Q: The target is Polyubiquitin-like, from Gnathostomata: MGKIFQVIIYGLRDEKIIIDLGSTEEEMNNTTVLELKTKIVLRLPGNSDSPEDLRLIFANKELKDSAKLSDYQIKDNSVILMILRLPGKN

The starting nanobody is: QLQLVESGGGLVQAGGSMRLSCAASGSISDYVMGWHRQAPGKQRELVAAIFGEDTDYDDSVKGRFTISRDNTKNTVYLQMNSLKVEDTAVYYCARFYVTGGAYRTYWGQGTQVTVSS

Modelled complex:
């Protein structure tokens, strides 16, 4: 089978999630930030967060939902910081 | 080289209030900033984080603690109200950064908060 392109997501409590983005660079490059957020939320324990509750940061810039990963020069094995709403009673 | 200097800690009675400050030697406006704490014998835990206009809190402090920032002074604050003995810890300011395939956290040296009954 071919190579899997991926990104590495860190949370503020040292969570680490590896997200598969497809078997070609084109698939990874055309992935939108919103699609990435959706994949991340599915991997989170406790489930009930929506993609809109995630903020993703790469190279000190917040990633916009409608942008493609390639718009930020995100490549295979790039590291992305996520800010997830802290578990709470709201 | 970034430096984060916490201040404002000390001894306070339960039910009291305290405000911590974290002065940064460089800009904070584009970074995730946070407060963590480490109680004796426990692992360091996130207390609050701020990025842009958004704030998030650990469940144990929600409603009692408020994180804020002043980007013109490169300073982050933690207002702590209704303090409990279990809030006793060393409080660390943090800046979070992602660069070149690496995740990095810059820590201050910490300030002690002691809540007495």
């Amino acid at each position: 089978m071919g190579k899997i392109f991926q990104v590495i997501i860190y949370g503020l409590r040292d969570e680490k999630i590896i997200i598969d983005l497809g078997s070609t660079e084109e698939e990874m490059n055309n992935t939108t930030v919103l699609e990435l957020k959706t994949k991340i939320v599915l991997r989170l324990p406790g489930n009930s967060d929506s993609p809109e509750d995630l903020r993703l940061i790469f190279a000190n810039k917040e990633l916009k939902d409608s942008a493609k990963l390639s718009d930020y020069q995100i490549k295979d094995n790039s590291v992305i910081l996520m800010i997830l709403r802290l578990p709470g009673k709201n | 080289q970034l430096q984060l200097v916490e201040s404002g800690g000390g001894l306070v009675q339960a039910g009291g209030s305290m405000r911590l400050s974290c002065a940064a030697s460089g800009s904070i406006s584009d970074y995730v900033m946070g407060w963590h704490r480490q109680a004796p014998g426990k692992q360091r835990e996130l207390v609050a984080a701020i990025f842009g206009e958004d704030t998030d809190y650990d469940d144990s402090v929600k409603g009692r603690f408020t994180i804020s920032r002043d980007n013109t002074k490169n300073t982050v604050y933690l207002q702590m109200n209704s303090l409990k003995v279990e809030d006793t810890a060393v409080y660390y300011c943090a800046r979070f950064y992602v660069t070149g395939g690496a995740y990095r956290t810059y820590w201050g040296q910490g300030t002690q908060v002691t809540v007495s009954s």

A: Every structure and binding outcome here comes from prediction, with nothing measured.

Q: Numbering each chain sequentially, what does Tyr31Gln in the binder's CDR1 do?

A: It is predicted to be neutral, so the start remains the running best. Tyr31 rests against target Asn60, whereas glutamine hardly reaches it. Elsewhere, the backbone of binder Tyr57 gains a hydrogen bond to target Arg13. The ring at 31 appears dispensable.

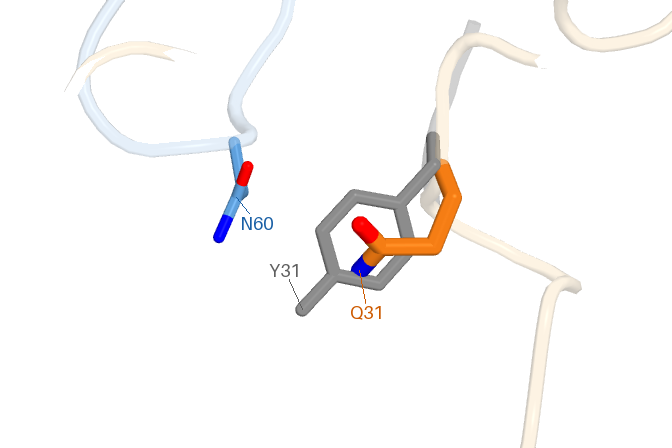
Tyr31Gln beside target Asn60, with the old side chain gray, the new one orange and the target residue blue. These views use one predicted model apiece and draw its polar contacts as dashes; the discussion ignores those that don't recur across predictions.

Q: What about Asp30Glu/Tyr97Phe, in CDR1 and CDR3?

A: This pair is also predicted to be neutral and is not kept. The longer Glu30 reaches target Asn60, while binder residue 97, now without its hydroxyl, loses contact with that asparagine. The effects may cancel, or both may be small.

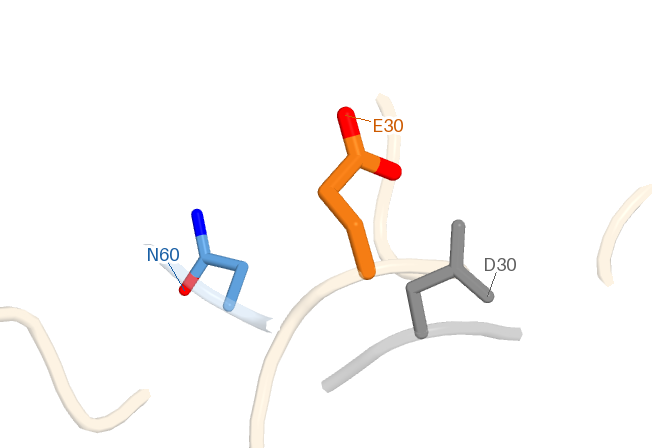
Asp30Glu beside target Asn60.

Q: And Asp58Tyr/Gly101Phe, in CDR2 and CDR3?

A: The prediction is neutral, leaving the running best unchanged. Tyr58 gives up aspartate's salt bridge to target Arg13, and Phe101 only grazes target Val79, as glycine does. Binder Gly100 gains a backbone hydrogen bond with Val79.

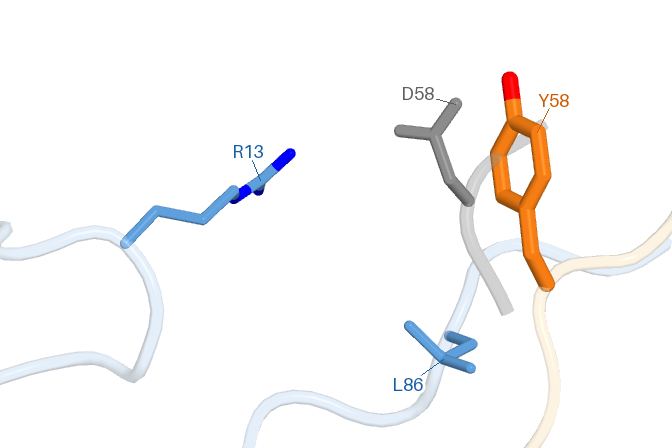
Asp58Tyr with target Arg13 and Leu86.

Q: How does Tyr103Val in CDR3 fare?

A: It is predicted to be neutral and is set aside. Valine sits against target Tyr10 and Leu81 just as tyrosine does, suggesting that a smaller hydrophobic group suffices. Nearby, binder Val98 trades contact with target Val79 for a backbone hydrogen bond to target Asn60.

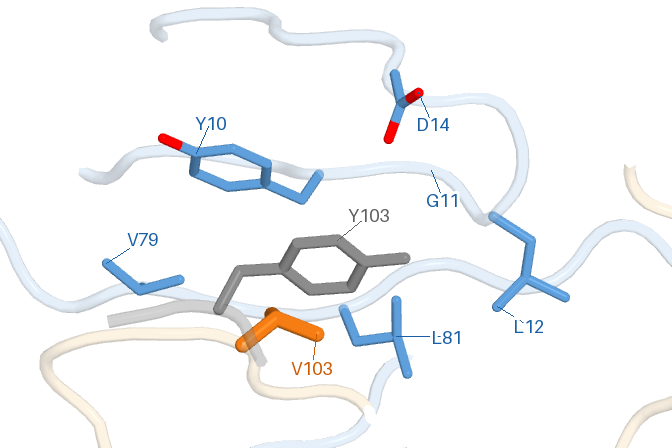
Tyr103Val with target residues including Tyr10 and Leu81.

Q: What happens with Tyr31Ile/Phe96Val, in CDR1 and CDR3?

A: The pair is predicted to be deleterious and is dropped. In the running best, Tyr31 meets target Asn60 and Phe96 meets target Leu12. The variant cannot be placed reliably on the target, so its contacts offer no explanation. Since position 31 tolerates glutamine, Val96 is the likelier cause, though it is not isolated.

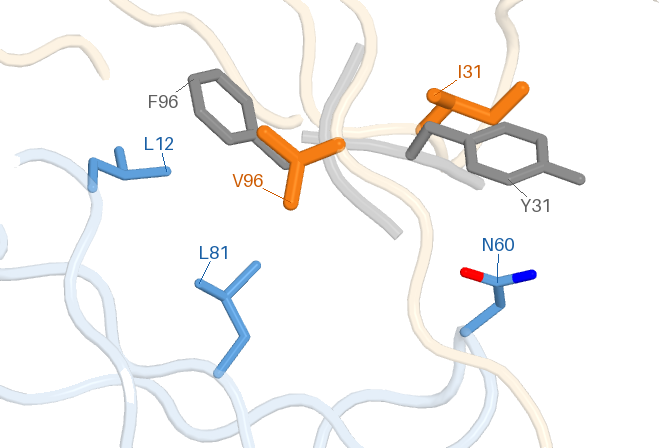
Tyr31Ile/Phe96Val with target Leu12, Asn60 and Leu81.

Q: What of Phe51Tyr/Gly100Pro, in CDR2 and CDR3?

A: This trial is predicted to be beneficial and becomes the running best. Tyr51 keeps phenylalanine's contacts with target Ile57, Glu62 and Ile83, and adds both packing and a backbone hydrogen bond to target Arg55. Where Gly100 has no stable contact, Pro100 lies against target Phe58 and Ala59 and bonds backbone to backbone with target Val79. Proline may also stiffen the loop in a useful shape, but neither substitution can take the credit alone.

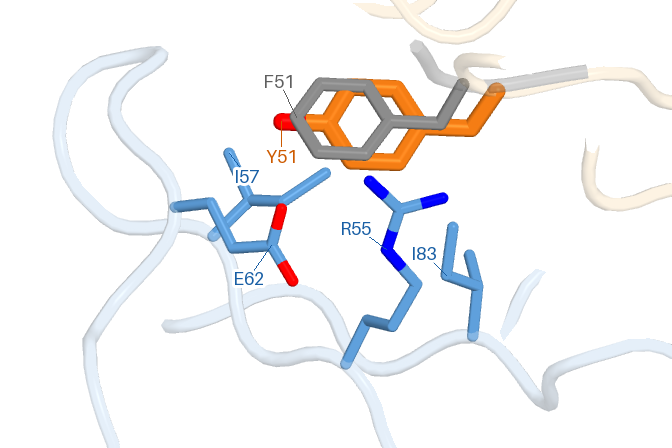
Phe51Tyr with target Arg55, Ile57, Glu62 and Ile83.

Q: On that background, what does Val98Leu in CDR3 do?

A: It is predicted to be deleterious, so valine stays. Both residues touch target Leu81 and make a backbone hydrogen bond to target Asn60, but leucine leans on target Ile57 instead of Val79. Binder Val32 also loses target Leu12. The extra carbon probably disturbs a close fit.

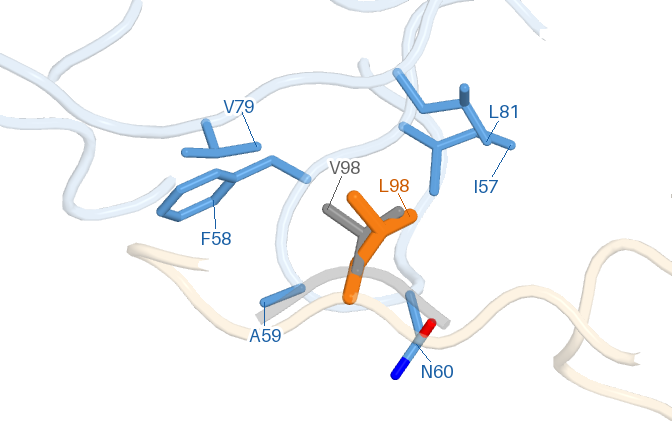
Val98Leu with target residues including Ile57, Asn60, Val79 and Leu81.

Q: And Gly101Trp, in the same loop?

A: A neutral result is predicted, and glycine is retained. Like glycine, tryptophan only brushes target Val79, so its large ring finds no new surface to cover.

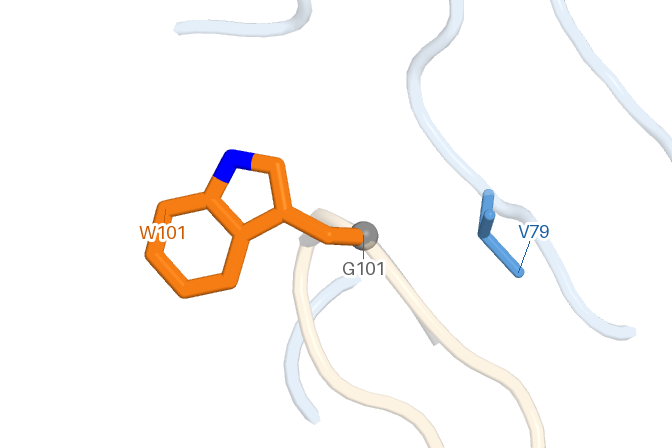
Gly101Trp beside target Val79.

Q: What comes of Phe96Ile/Ala102Leu, both in CDR3?

A: Together they are predicted to be strongly deleterious and are discarded. Ile96 loses phenylalanine's packing against target Leu12, while Leu102, like alanine, scarcely meets target Val79. Binder Val32 shifts from target Leu12 to Leu81, and the backbone bond of binder Val98 moves from target Asn60 to Ala59. Uncovering Leu12 is a plausible cause.

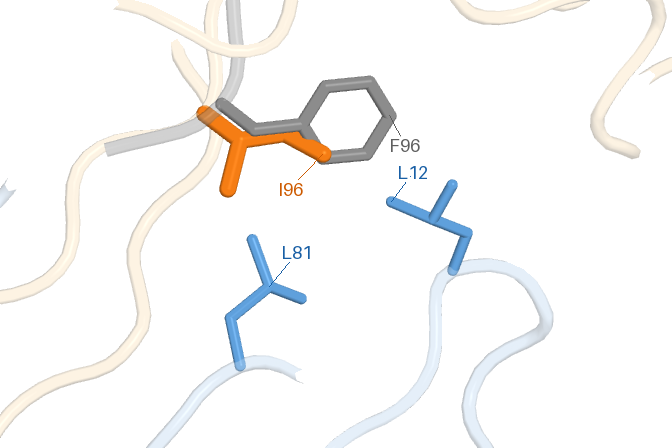
Phe96Ile with target Leu12 and Leu81.

Q: How about Gly52Glu/Tyr97Asp, in CDR2 and CDR3?

A: The pair is predicted to be beneficial, and both substitutions join the running best. Glu52 forms a salt bridge with target Arg55, which glycine hardly touches, although it also comes near the like charge of target Glu62. Asp97 largely gives up tyrosine's contact with target Asn60. The new bridge may outweigh these costs, but the trial does not separate the two changes.

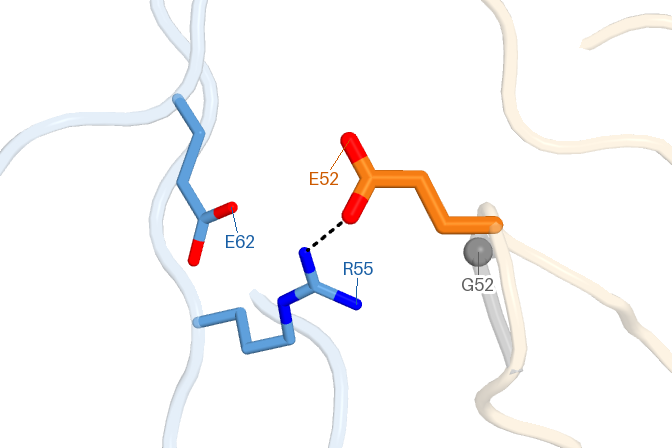
Gly52Glu with target Arg55 and Glu62.

Q: What does Tyr51His/Tyr103Arg do in those two loops?

A: It is predicted to be strongly deleterious, so both tyrosines stay. His51 keeps target Ile57 and bonds to the backbone of target Asn60, but loses Arg55 and Ile83. Arg103 keeps target Tyr10 and exchanges packing on target Leu81 for a salt bridge with target Asp14. Binder Glu52 also loses its bridge to Arg55. The new polar contacts apparently cannot replace what is lost.

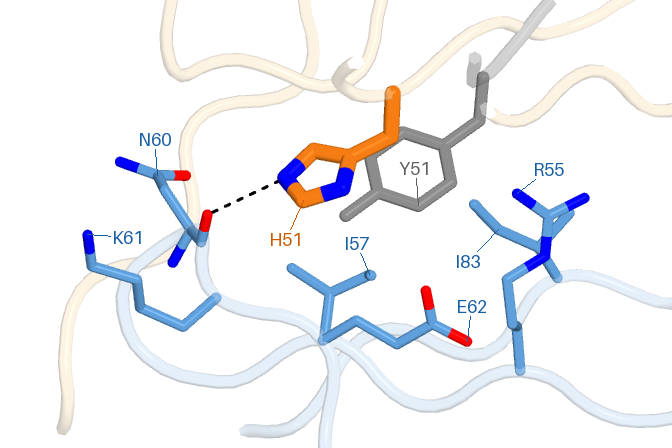
Tyr51His with target residues including Arg55, Ile57, Asn60 and Ile83.

Q: And Asp58Tyr/Tyr103Asp?

A: This too is predicted to be strongly deleterious and is not kept. Beforehand, Asp58 only skims target Arg13, while Tyr103 covers target Tyr10 and Leu81. Afterward, no trustworthy binding arrangement emerges. Because Asp58Tyr belongs to an earlier neutral pair, suspicion falls on placing the charge of Asp103 against a hydrophobic patch.

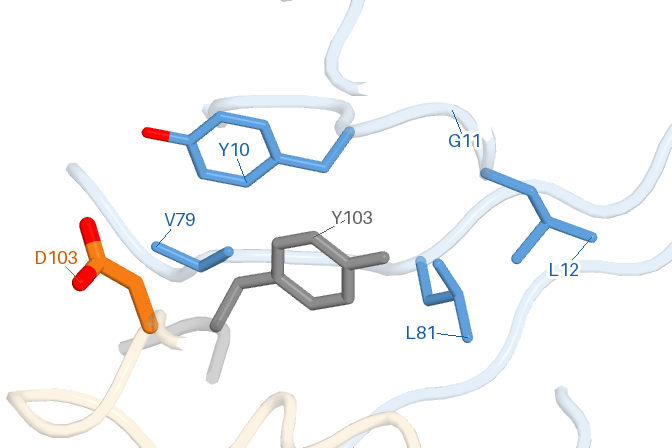
Tyr103Asp with target residues including Tyr10 and Leu81.

Q: What about Phe96His by itself?

A: It is predicted to be beneficial and enters the running best. Histidine lies against target Leu12 as phenylalanine does, so the contacts do not explain the gain. A smaller, more polar ring that stays flat may suit this spot.

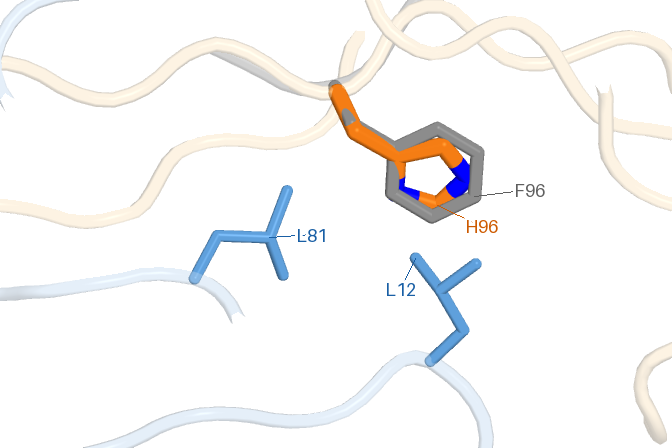
Phe96His with target Leu12 and Leu81.

Q: How does Glu53Ser in CDR2 compare?

A: It comes out neutral in the prediction, and glutamate remains. The backbone hydrogen bond from Glu53 to target Gly88 disappears, and serine makes no lasting contact, so that bond seems to matter little.

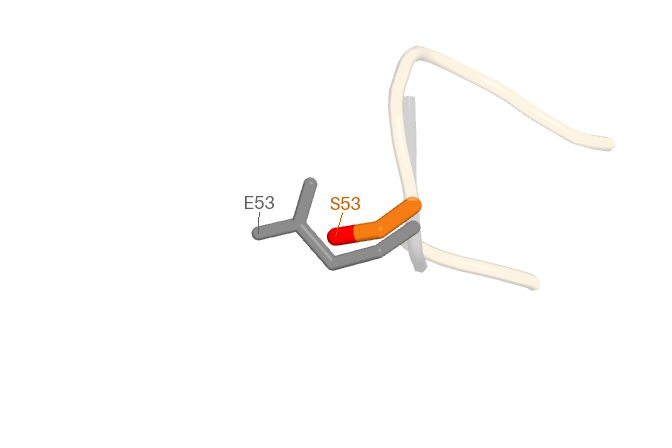
Glu53Ser, with no target residue close enough to be drawn.

Q: What follows from Val32Tyr/His96Val, in CDR1 and CDR3?

A: A strongly deleterious effect is predicted, and neither is adopted. Tyr32 touches the same target residues as valine: Leu12, Leu81 and Ile83. Val96 meets Leu81 in place of histidine's partner, Leu12. Crowding at 32, losing the ring at 96, or both could be responsible.

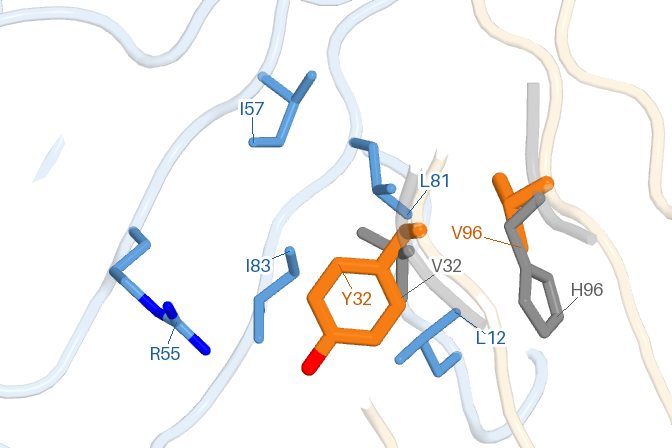
Val32Tyr/His96Val with target residues including Leu12, Leu81 and Ile83.

Q: And Asp54Glu/Pro100Leu, in CDR2 and CDR3?

A: The pair is predicted to be deleterious, so the running best stands. Asp54 forms salt bridges with target Arg55 and Arg85, whereas Glu54 touches both but bridges only to Arg85. Leu100 loses proline's packing on target Phe58 and Ala59 and its backbone bond with target Val79. Either loss could contribute.

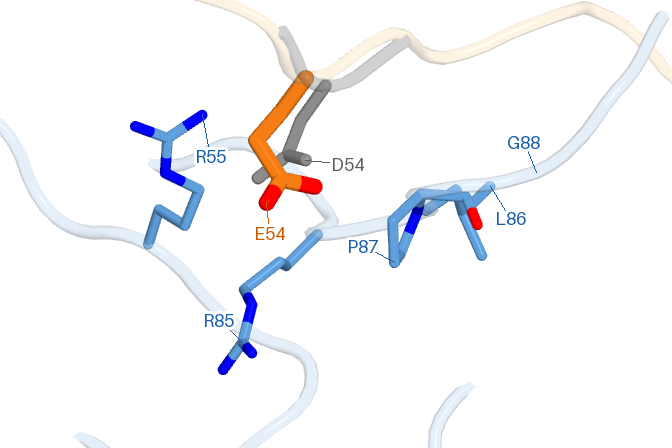
Asp54Glu with target residues including Arg55 and Arg85.

Q: What does Tyr31Trp/Asp56Tyr do, in CDR1 and CDR2?

A: It is predicted to be neutral and is not carried forward. Trp31 stays against target Asn60 and adds a hydrogen bond to it. Tyr56 swaps aspartate's salt bridge with target Arg13 for a hydrogen bond to target Arg55 and contact with target Ile83 and Arg85, while binder Asp58 takes over Arg13. The added contacts bring no clear advantage.

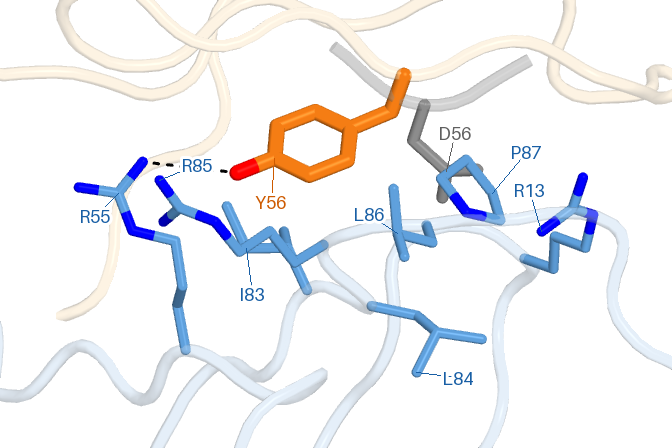
Asp56Tyr with target residues including Arg13, Arg55, Ile83 and Arg85.

Q: What about Asp56Tyr/Val98Leu?

A: That combination is predicted to be strongly deleterious and is dropped. Tyr56 again leaves target Arg13 for Arg55 and Ile83. Leu98 spreads onto target Ile57 and Phe58 but loses valine's backbone bonds with target Asn60. Binder Tyr31, Tyr51 and Pro100 lose target Asn60, Ile83 and Ala59, respectively. Val98Leu is unfavorable alone and probably contributes, though the larger drop may involve Tyr56 or the changed background.

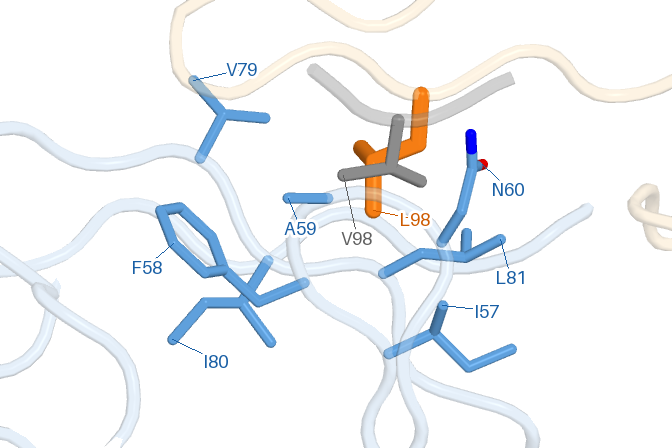
Val98Leu with target residues including Ile57, Phe58, Asn60 and Val79.

Q: Which design is best overall?

A: The one carrying Phe51Tyr/Gly52Glu/Phe96His/Tyr97Asp/Gly100Pro, a set predicted to be strongly beneficial relative to the start. Its sequence is: QLQLVESGGGLVQAGGSMRLSCAASGSISDYVMGWHRQAPGKQRELVAAIYEEDTDYDDSVKGRFTISRDNTKNTVYLQMNSLKVEDTAVYYCARHDVTPGAYRTYWGQGTQVTVSS

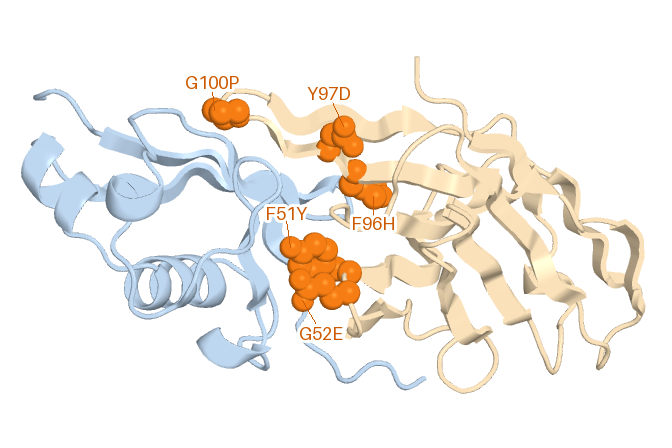
The whole final complex, with the target pale blue, the binder pale orange and side chains that differ from the start as orange spheres.

Q: What does this target want from a binder?

A: The predictions favor closely fitted cover for the hydrophobic surface around target Tyr10, Leu12, Ile57, Val79, Leu81 and Ile83. On the binder, that means valine at 32 and 98, tyrosine at 51, a flat ring at 96, preferably histidine, and an uncharged packing residue at 103, either tyrosine or valine. They also favor Pro100 against target Phe58 and Ala59, with the CDR3 backbone bonding to target Asn60 and Val79. In CDR2, acidic side chains complement the target's arginines: Glu52 pairs with Arg55, Asp54 with Arg55 and Arg85, and the more replaceable Asp56 with Arg13.

The predictions disfavor leucine at 98, along with variants carrying valine or isoleucine at 96, a charge at 103, histidine at 51, tyrosine at 32, or Glu54 with Leu100. Apart from Leu98, those warnings rest on paired substitutions and are less certain. Extra bulk at binder positions 31 and 101 brings no predicted benefit.